# A minibinder for phage protein GP46

A tryptophan, set beside a tyrosine in a loop of phage protein GP46, marks one end of the site examined here. From there the surface runs across a partly hydrophobic helix to a polar loop. The binder is a helical protein of 70 residues. All structures and binding outcomes below come from a prediction model, and none is measured.

Target sequence: MDALLNPATGDYLLNQSAQGIENEVYVRLVTPLGSYWAEPALGSRLHELRRQKDLPRIAVLAKQYAEQALQPILDANRARRINVAASLARRGWLRLDIDGEDMSGRNLSLIHEVRLA

Starting binder: SLAGVLRMMYELEGKFNALMQKYKDNDDPAEVKRAIREFVEAHAGKYGLTEKDQDFLTGIYVPMHDEAYQ

Predicted starting complex, target first:
């Protein structure tokens, strides 16, 4: 039985594809922390960075905030590793390069951009 | 629940992408938002999404469209 595929009618929670984990990464980064009533711990503080004026600090904080938002994926053993790199790719935009590896060894890769101004 | 939301996003990604392609040239943001909400509502029962889950998922999908076609 292929470890990447659950039975068609079965539970997909333990062996999600890398694409499925990318959806979870996106949701956890885009959601303001505390804004989802059913799971107040879901989300990130990335939206707070629009009020930050110190550009070098934005990149440092963005990496920290993204890592905090994605930690539950690691804690639940749905990914073996998640790496975040933050940069100010162009004027007024924050870029997050997220790469990692799911528990089956498949690579995941996602670019997330946040408008700052 | 988050699990239902994520399962829907994963399983219906192709259908959502097709919907967004259909509206790629649409100038009316309210019509696009309505189409996205209707899409979420039409499939929500299969994934056990409450009305608040549907509002949450709609709020995720609408910016995806805006970013793709701005």
């Amino acid at each position: 039985m292929d470890a990447l595929l659950n039975p068609a009618t079965g539970d997909y929670l333990l062996n999600q594809s890398a694409q499925g984990i990318e959806n979870e990464v996106y949701v956890r980064l885009v959601t303001p922390l505390g804004s989802y009533w059913a799971e107040p711990a879901l989300g990130s503080r990335l939206h707070e960075l629009r009020r930050q004026k110190d550009l070098p600090r934005i990149a440092v904080l963005a990496k920290q905030y993204a890592e905090q938002a994605l930690q539950p994926i690691l804690d639940a053993n749905r990914a073996r590793r998640i790496n975040v790199a933050a940069s100010l790719a162009r004027r007024g935009w924050l870029r997050l390069d997220i790469d990692g590896e799911d528990m089956s060894g498949r690579n995941l890769s996602l670019i997330h951009e946040v408008r700052l101004a | 629940s988050l699990a239902g939301v994520l399962r829907m996003m994963y399983e219906l990604e192709g259908k959502f992408n097709a919907l967004m392609q259909k509206y790629k040239d649409n100038d009316d943001p309210a019509e696009v938002k309505r189409a996205i909400r209707e899409f979420v509502e039409a499939h929500a029962g299969k994934y056990g999404l409450t009305e608040k889950d549907q509002d949450f998922l709609t709020g995720i999908y609408v910016p995806m469209h805006d970013e793709a076609y701005q």

On binder helix 1, L2 rests against target E39 and L42, L6 against E24, and M9 against N23 and V27, while Y10 and E13 meet the polar loop. On helix 3, K52 lies against target W37, D53 hydrogen-bonds to Y36, and F56, I60 and M64 cover a mostly hydrophobic strip stretching from Y36 to Y26.

## Trial 1: S1F, Y10L, E13T

With S1F, Y10L and E13T, predicted affinity probably sinks below that of the starting design. Originally, binder S1 grazes target Y36, Y10 lies along S17, Q19 and G20, and E13 hydrogen-bonds to Q19. The variant cannot be placed reliably, and no single change can be blamed.

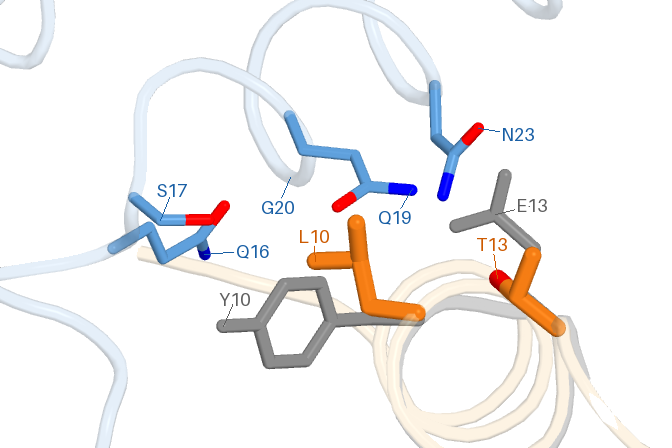
Y10L and E13T overlaid on the earlier pose near target S17, Q19 and G20, with old side chains gray, new ones orange and target residues blue. In every panel, a dashed line is a polar contact in that particular model; only those that persist from model to model count as bonds in the text.

## Trial 2: M9T, I60M, Q70Y

Per the model, binding after M9T, I60M and Q70Y moves downward from the start. Binder M9 and I60 both touch target V27 beforehand, while Q70 has no lasting partner. The new pose is uncertain, so disturbed packing around V27 is only a possible cause.

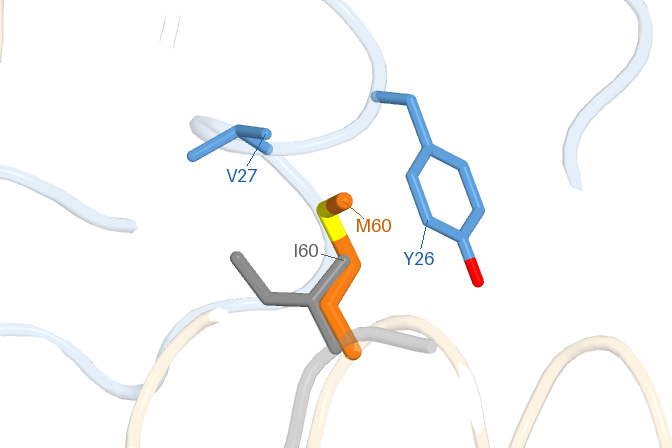
I60M overlaid on the earlier pose, beside target Y26 and V27.

## Trial 3: E13F

E13F weakens predicted binding. The binder's glutamate leans on target Q19 and forms a hydrogen bond that a phenylalanine side chain cannot make. No dependable pose emerges, suggesting that in this sequence the ring does not repay the loss.

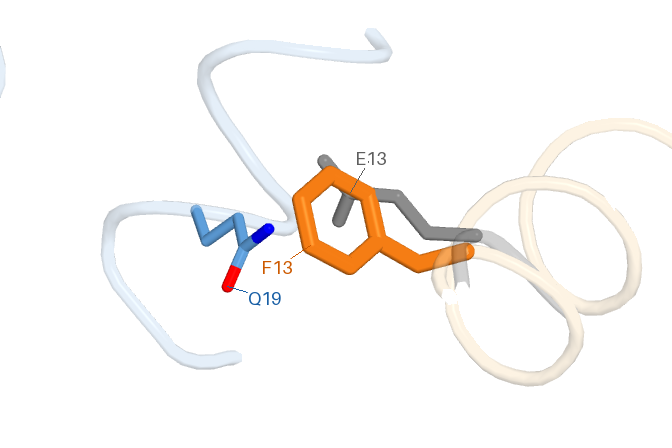
E13F overlaid on the earlier pose, beside target Q19.

## Trial 4: L2Y, M9H, F56L

As modelled, the variant with L2Y, M9H and F56L may well bind less tightly than the start. All three original residues touch the target, with binder F56 nestled among V27, T31, Y36 and L42. Shrinking it while adding polar groups nearby may spoil this patch, but the variant has no trustworthy pose to confirm that.

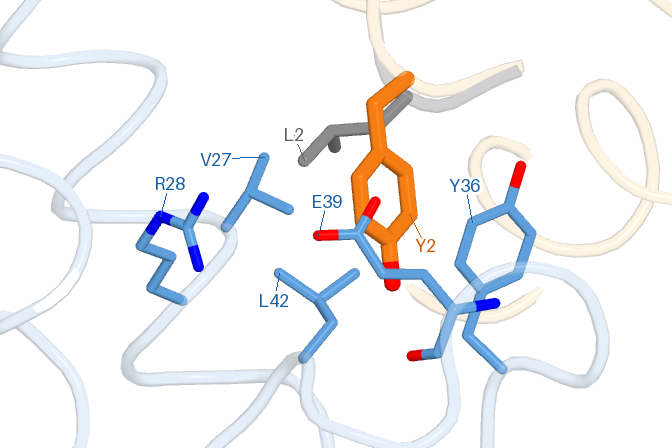
L2Y overlaid on the earlier pose, near target Y36, E39 and L42.

## Trial 5: D53F

In the D53F variant, computed recognition of the target is poorer. Binder D53 hydrogen-bonds to target Y36, and with phenylalanine the binder's placement becomes doubtful. A polar partner seems to suit this tyrosine better than another ring does.

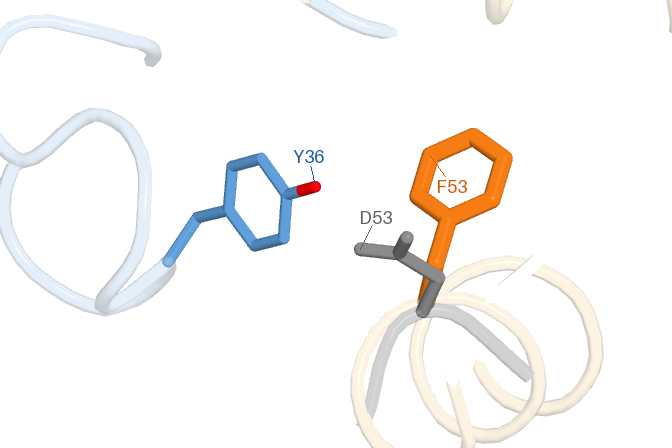
D53F overlaid on the earlier pose, beside target Y36.

## Trial 6: L6F

Per the model, L6F probably impairs recognition. Binder L6 sits against target E24, where a larger, stiffer side chain may not fit, although the variant yields no clear pose to inspect. The start remains the best design so far.

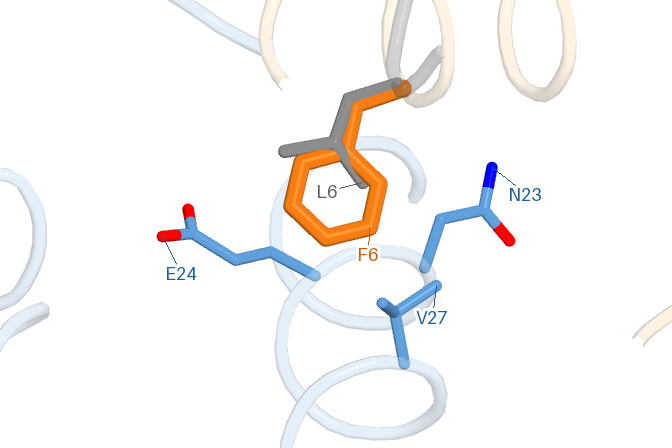
L6F overlaid on the earlier pose, near target N23, E24 and V27.

## Trial 7: Y10N, L12N, E13F

With Y10N, L12N and E13F, predicted affinity probably rises above that of the start. The binder shifts on the target. Where Y10 lay along the polar loop, N10 touches target A18 and hydrogen-bonds to N23 and the backbone of G20. Its short amide can both donate and accept hydrogen bonds, which suits exposed backbone.

Binder F13 rests on target Q16, giving up the glutamate's bond to Q19, and binder M64 gains contact with target Y12. Binder position 12 has no steady partner before or after. Since E13F alone is unfavorable, its effect is either altered or outweighed by its companions. All three changes carry forward.

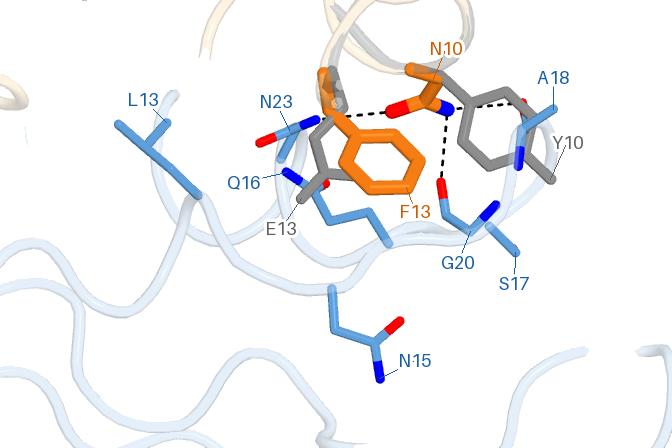
Y10N and E13F near target Q16, A18, G20 and N23, with the old binder overlaid on the new pose.

## Trial 8: T50W

Per the model, binding after T50W moves neither up nor down relative to the best design so far. Neither residue at this binder loop position holds onto the target, so the extra bulk apparently goes unused. Binder L6 picks up target V27 without evident benefit, and the change is not kept.

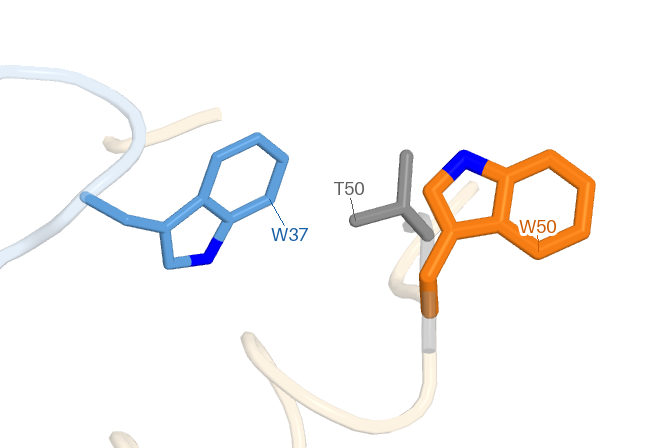
T50W near target W37.

## Trial 9: N10L

N10L greatly weakens predicted binding. Leucine is close to asparagine in size, but its side chain cannot hydrogen-bond to target G20 or N23. The pose becomes unreliable, suggesting that this position needs polar chemistry as well as fit.

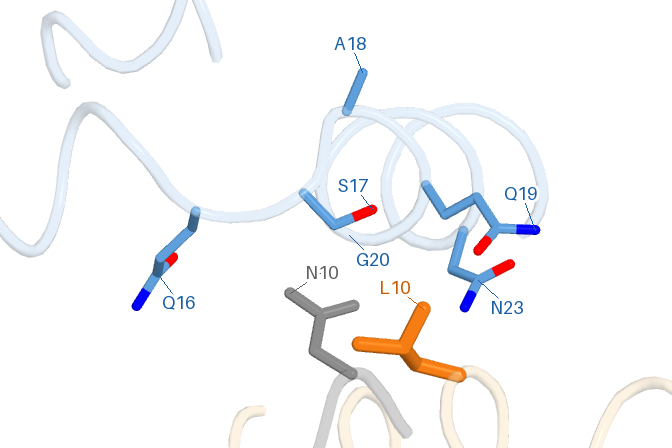
N10L near target A18, G20 and N23.

## Trial 10: S1M, N10E, F16T

As modelled, the variant with S1M, N10E and F16T may well bind far less tightly than the best design so far. Binder S1 only brushes target Y36, and F16 has no stable target contact. Suspicion falls on N10E, which puts a longer, charged group with no hydrogen-bond donor in place of the amide. However, losing F16 could also disturb the binder's fold, and no clear pose remains.

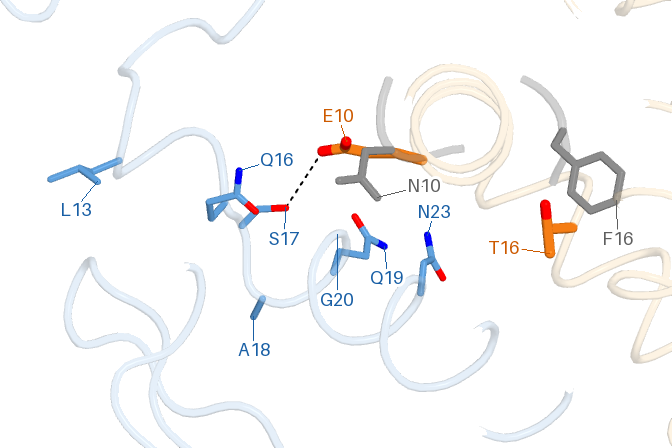
N10E and F16T near target L13, A18, G20 and N23.

## Trial 11: N10Y

In the N10Y variant, computed recognition is much poorer. Restoring the original tyrosine removes the amide that bonds to target G20 and N23, and leaves the pose unsettled. Because binder N12 and F13 remain, this reversal shows that the predicted gain in trial 7 depends on N10.

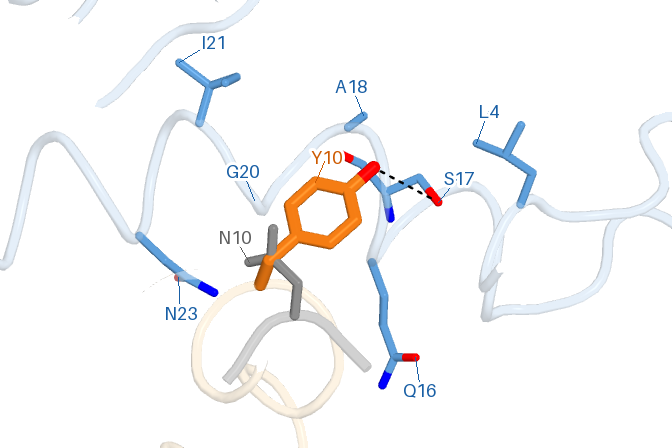
N10Y near target A18, G20, I21 and N23.

## Trial 12: I60M

Per the model, I60M probably impairs recognition. The binder's methionine keeps isoleucine's contacts with target Y26 and V27 and adds V30, so the contacts do not explain the decline. The stiffer, branched isoleucine may simply cost less to hold in place.

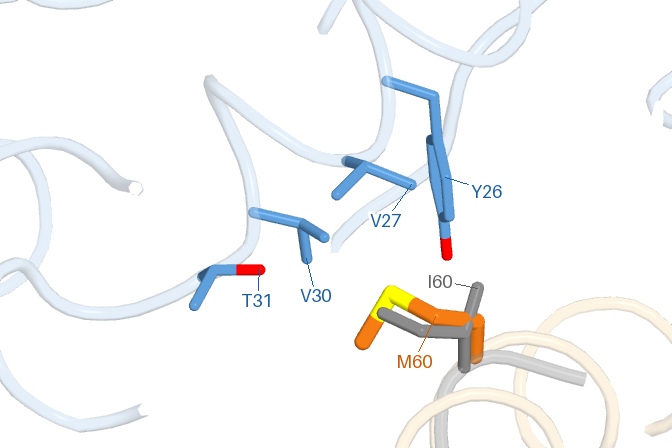
I60M beside target Y26, V27, V30 and T31.

## Trial 13: M64I

The M64I variant's predicted affinity probably sinks below that of the best design so far. Binder M64 reaches target Y12, L13 and Y26, whereas isoleucine keeps only Y26 and the binder shifts. Here methionine's length and flexibility appear useful.

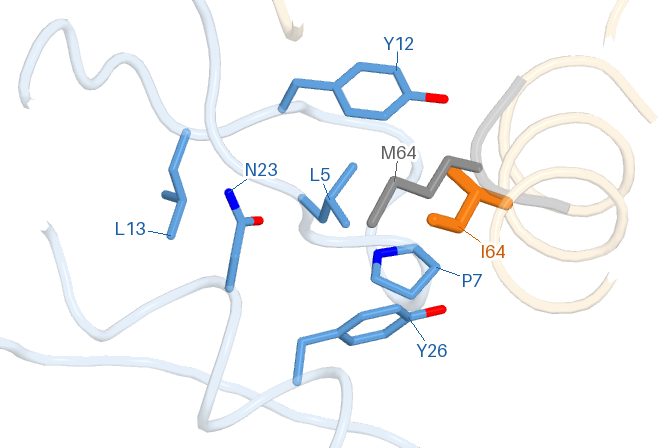
M64I near target Y12, L13 and Y26.

## Trial 14: M9A, N17H, I60F

Per the model, binding after M9A, N17H and I60F moves sharply downward. Binder N17 only skims target L13, but M9 and I60 both cover V27. Alanine could leave a gap while phenylalanine crowds the same patch, though without a credible pose or separate variants the effects cannot be untangled.

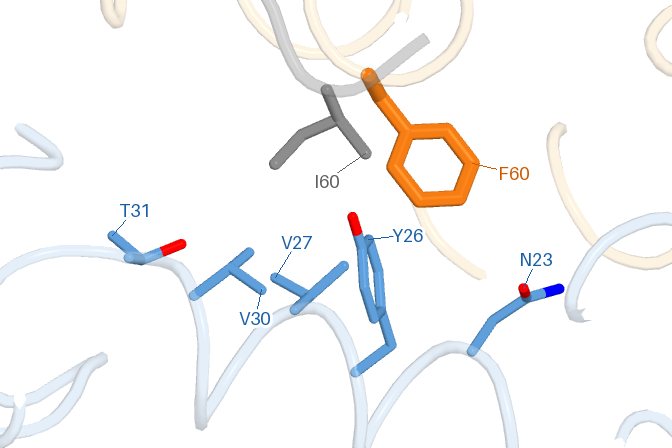
I60F overlaid on the earlier pose, near target Y26, V27 and V30.

## Trial 15: F56W

F56W weakens predicted binding. Tryptophan meets the same target residues as phenylalanine: V27, T31, Y36 and L42. Yet the binder moves, and its M64 loses target Y12. The larger ring may be accommodated at the expense of packing farther along helix 3.

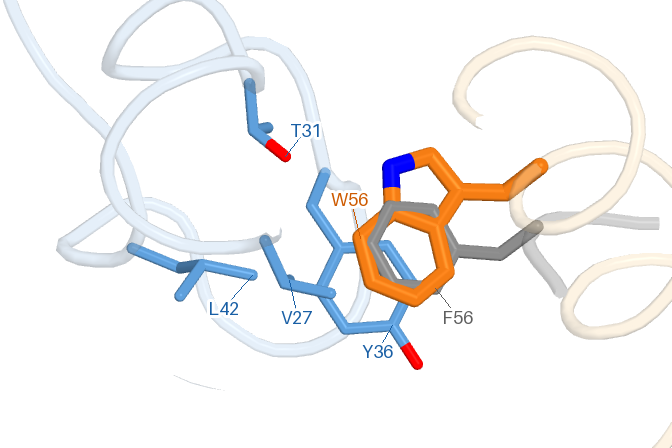
F56W among target V27, T31, Y36 and L42.

## Trial 16: S1I, T50W, E67Y

As modelled, the variant with S1I, T50W and E67Y may well bind far less tightly than the best design so far. None of these binder positions grips the target beforehand, and the new pose is uncertain, so contacts offer no explanation. T50W alone is neutral, which points to the other changes or the combination. The trial 7 design stays.

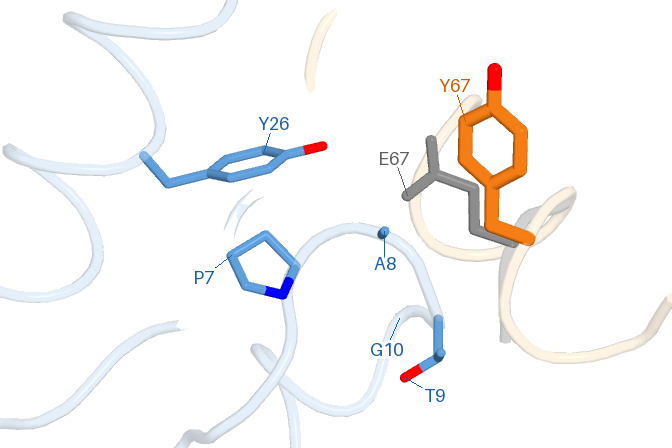
E67Y overlaid on the earlier pose, near target P7, A8 and Y26.

## Trial 17: P63M

In the P63M variant, computed recognition is much better. Binder P63 has no lasting target contact, whereas methionine lays its hydrophobic side chain on target V30. Binder E67 also gains a hydrogen bond to target Y26. Proline lacks the backbone NH that a helix normally uses, so replacing it may also make helix 3 more regular and bring the next turn into position. The change is kept.

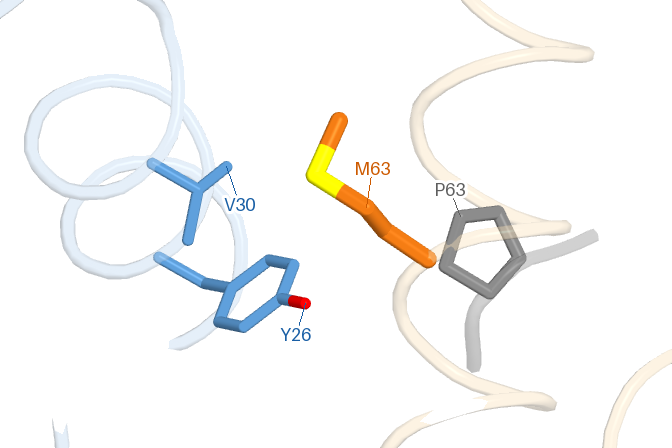
P63M beside target Y26 and V30.

## Trial 18: M8F

Per the model, M8F probably leaves recognition intact. Neither side chain at this helix 1 position engages the target steadily, which fits the lack of effect. The binder retains M8.

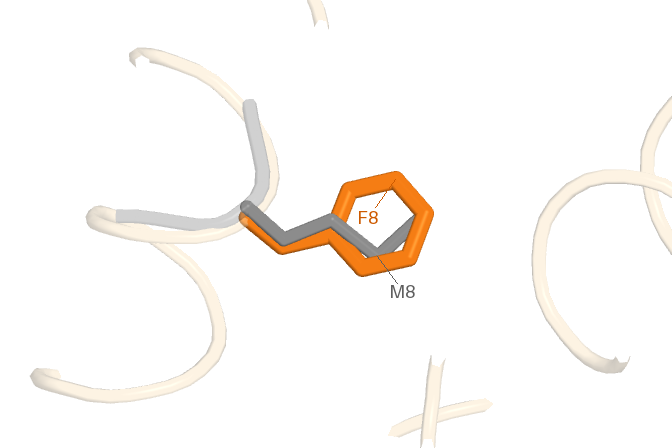
M8F, with no target residue close enough to be drawn.

## Trial 19: T50P

The T50P variant's predicted affinity probably rises above that of the best design so far. Unlike threonine, the binder's proline settles against target W37. Binder D53 adds a hydrogen bond to W37 and packing against Y36, and the backbone of binder L2 now hydrogen-bonds to Y36. Proline rings pair well with aromatic faces, and since tryptophan brings no gain here in trial 8, a constrained loop shape may matter more than bulk. The change is kept.

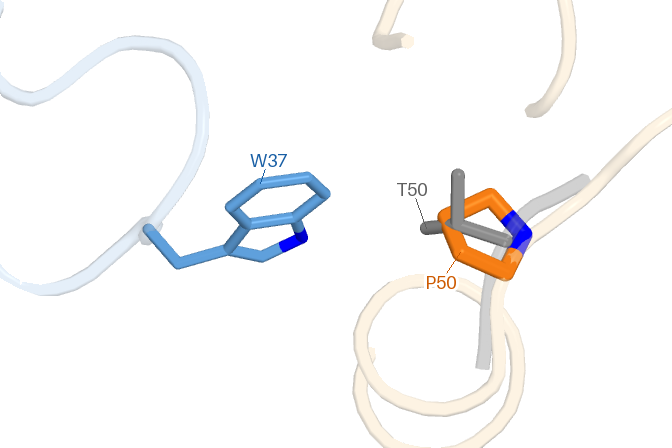
T50P beside target W37.

## The resulting design

The best design overall carries Y10N, L12N, E13F, T50P and P63M. It is predicted to bind far better than the start, with a confidently modelled interface.

Final binder: SLAGVLRMMNENFGKFNALMQKYKDNDDPAEVKRAIREFVEAHAGKYGLPEKDQDFLTGIYVMMHDEAYQ

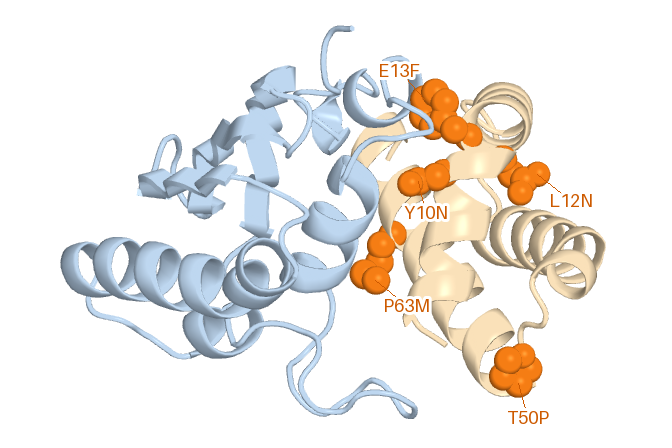
The final complex, with the target pale blue, the binder pale orange and side chains that differ from the start as orange spheres.

## What GP46 wants from a binder

At the target's polar loop, the predictions favor a short amide at binder position 10. In the final design, N10 hydrogen-bonds to target N23 and the backbones of A18 and G20. Leucine and tyrosine are strongly disfavored in its place. Binder F13 rests on target L14 and Q16, but appears in favorable designs only alongside N10.

Along the target helix bearing Y26, V27 and V30, the predictions favor closely fitted hydrophobic side chains on the binder: phenylalanine over tryptophan at 56, isoleucine over methionine at 60, methionine over proline at 63, and methionine over isoleucine at 64. Binder L6 and M9 pack alongside, while E67 hydrogen-bonds to target Y26 and the A68 backbone to that of target P7.

At target Y36 and W37, the predictions favor a hydrogen-bonding aspartate at binder position 53 and a proline in the loop at 50. They argue against phenylalanine at 6 or 53 and against proline within the helix at 63, and they show no benefit from aromatic bulk at 8 or 50.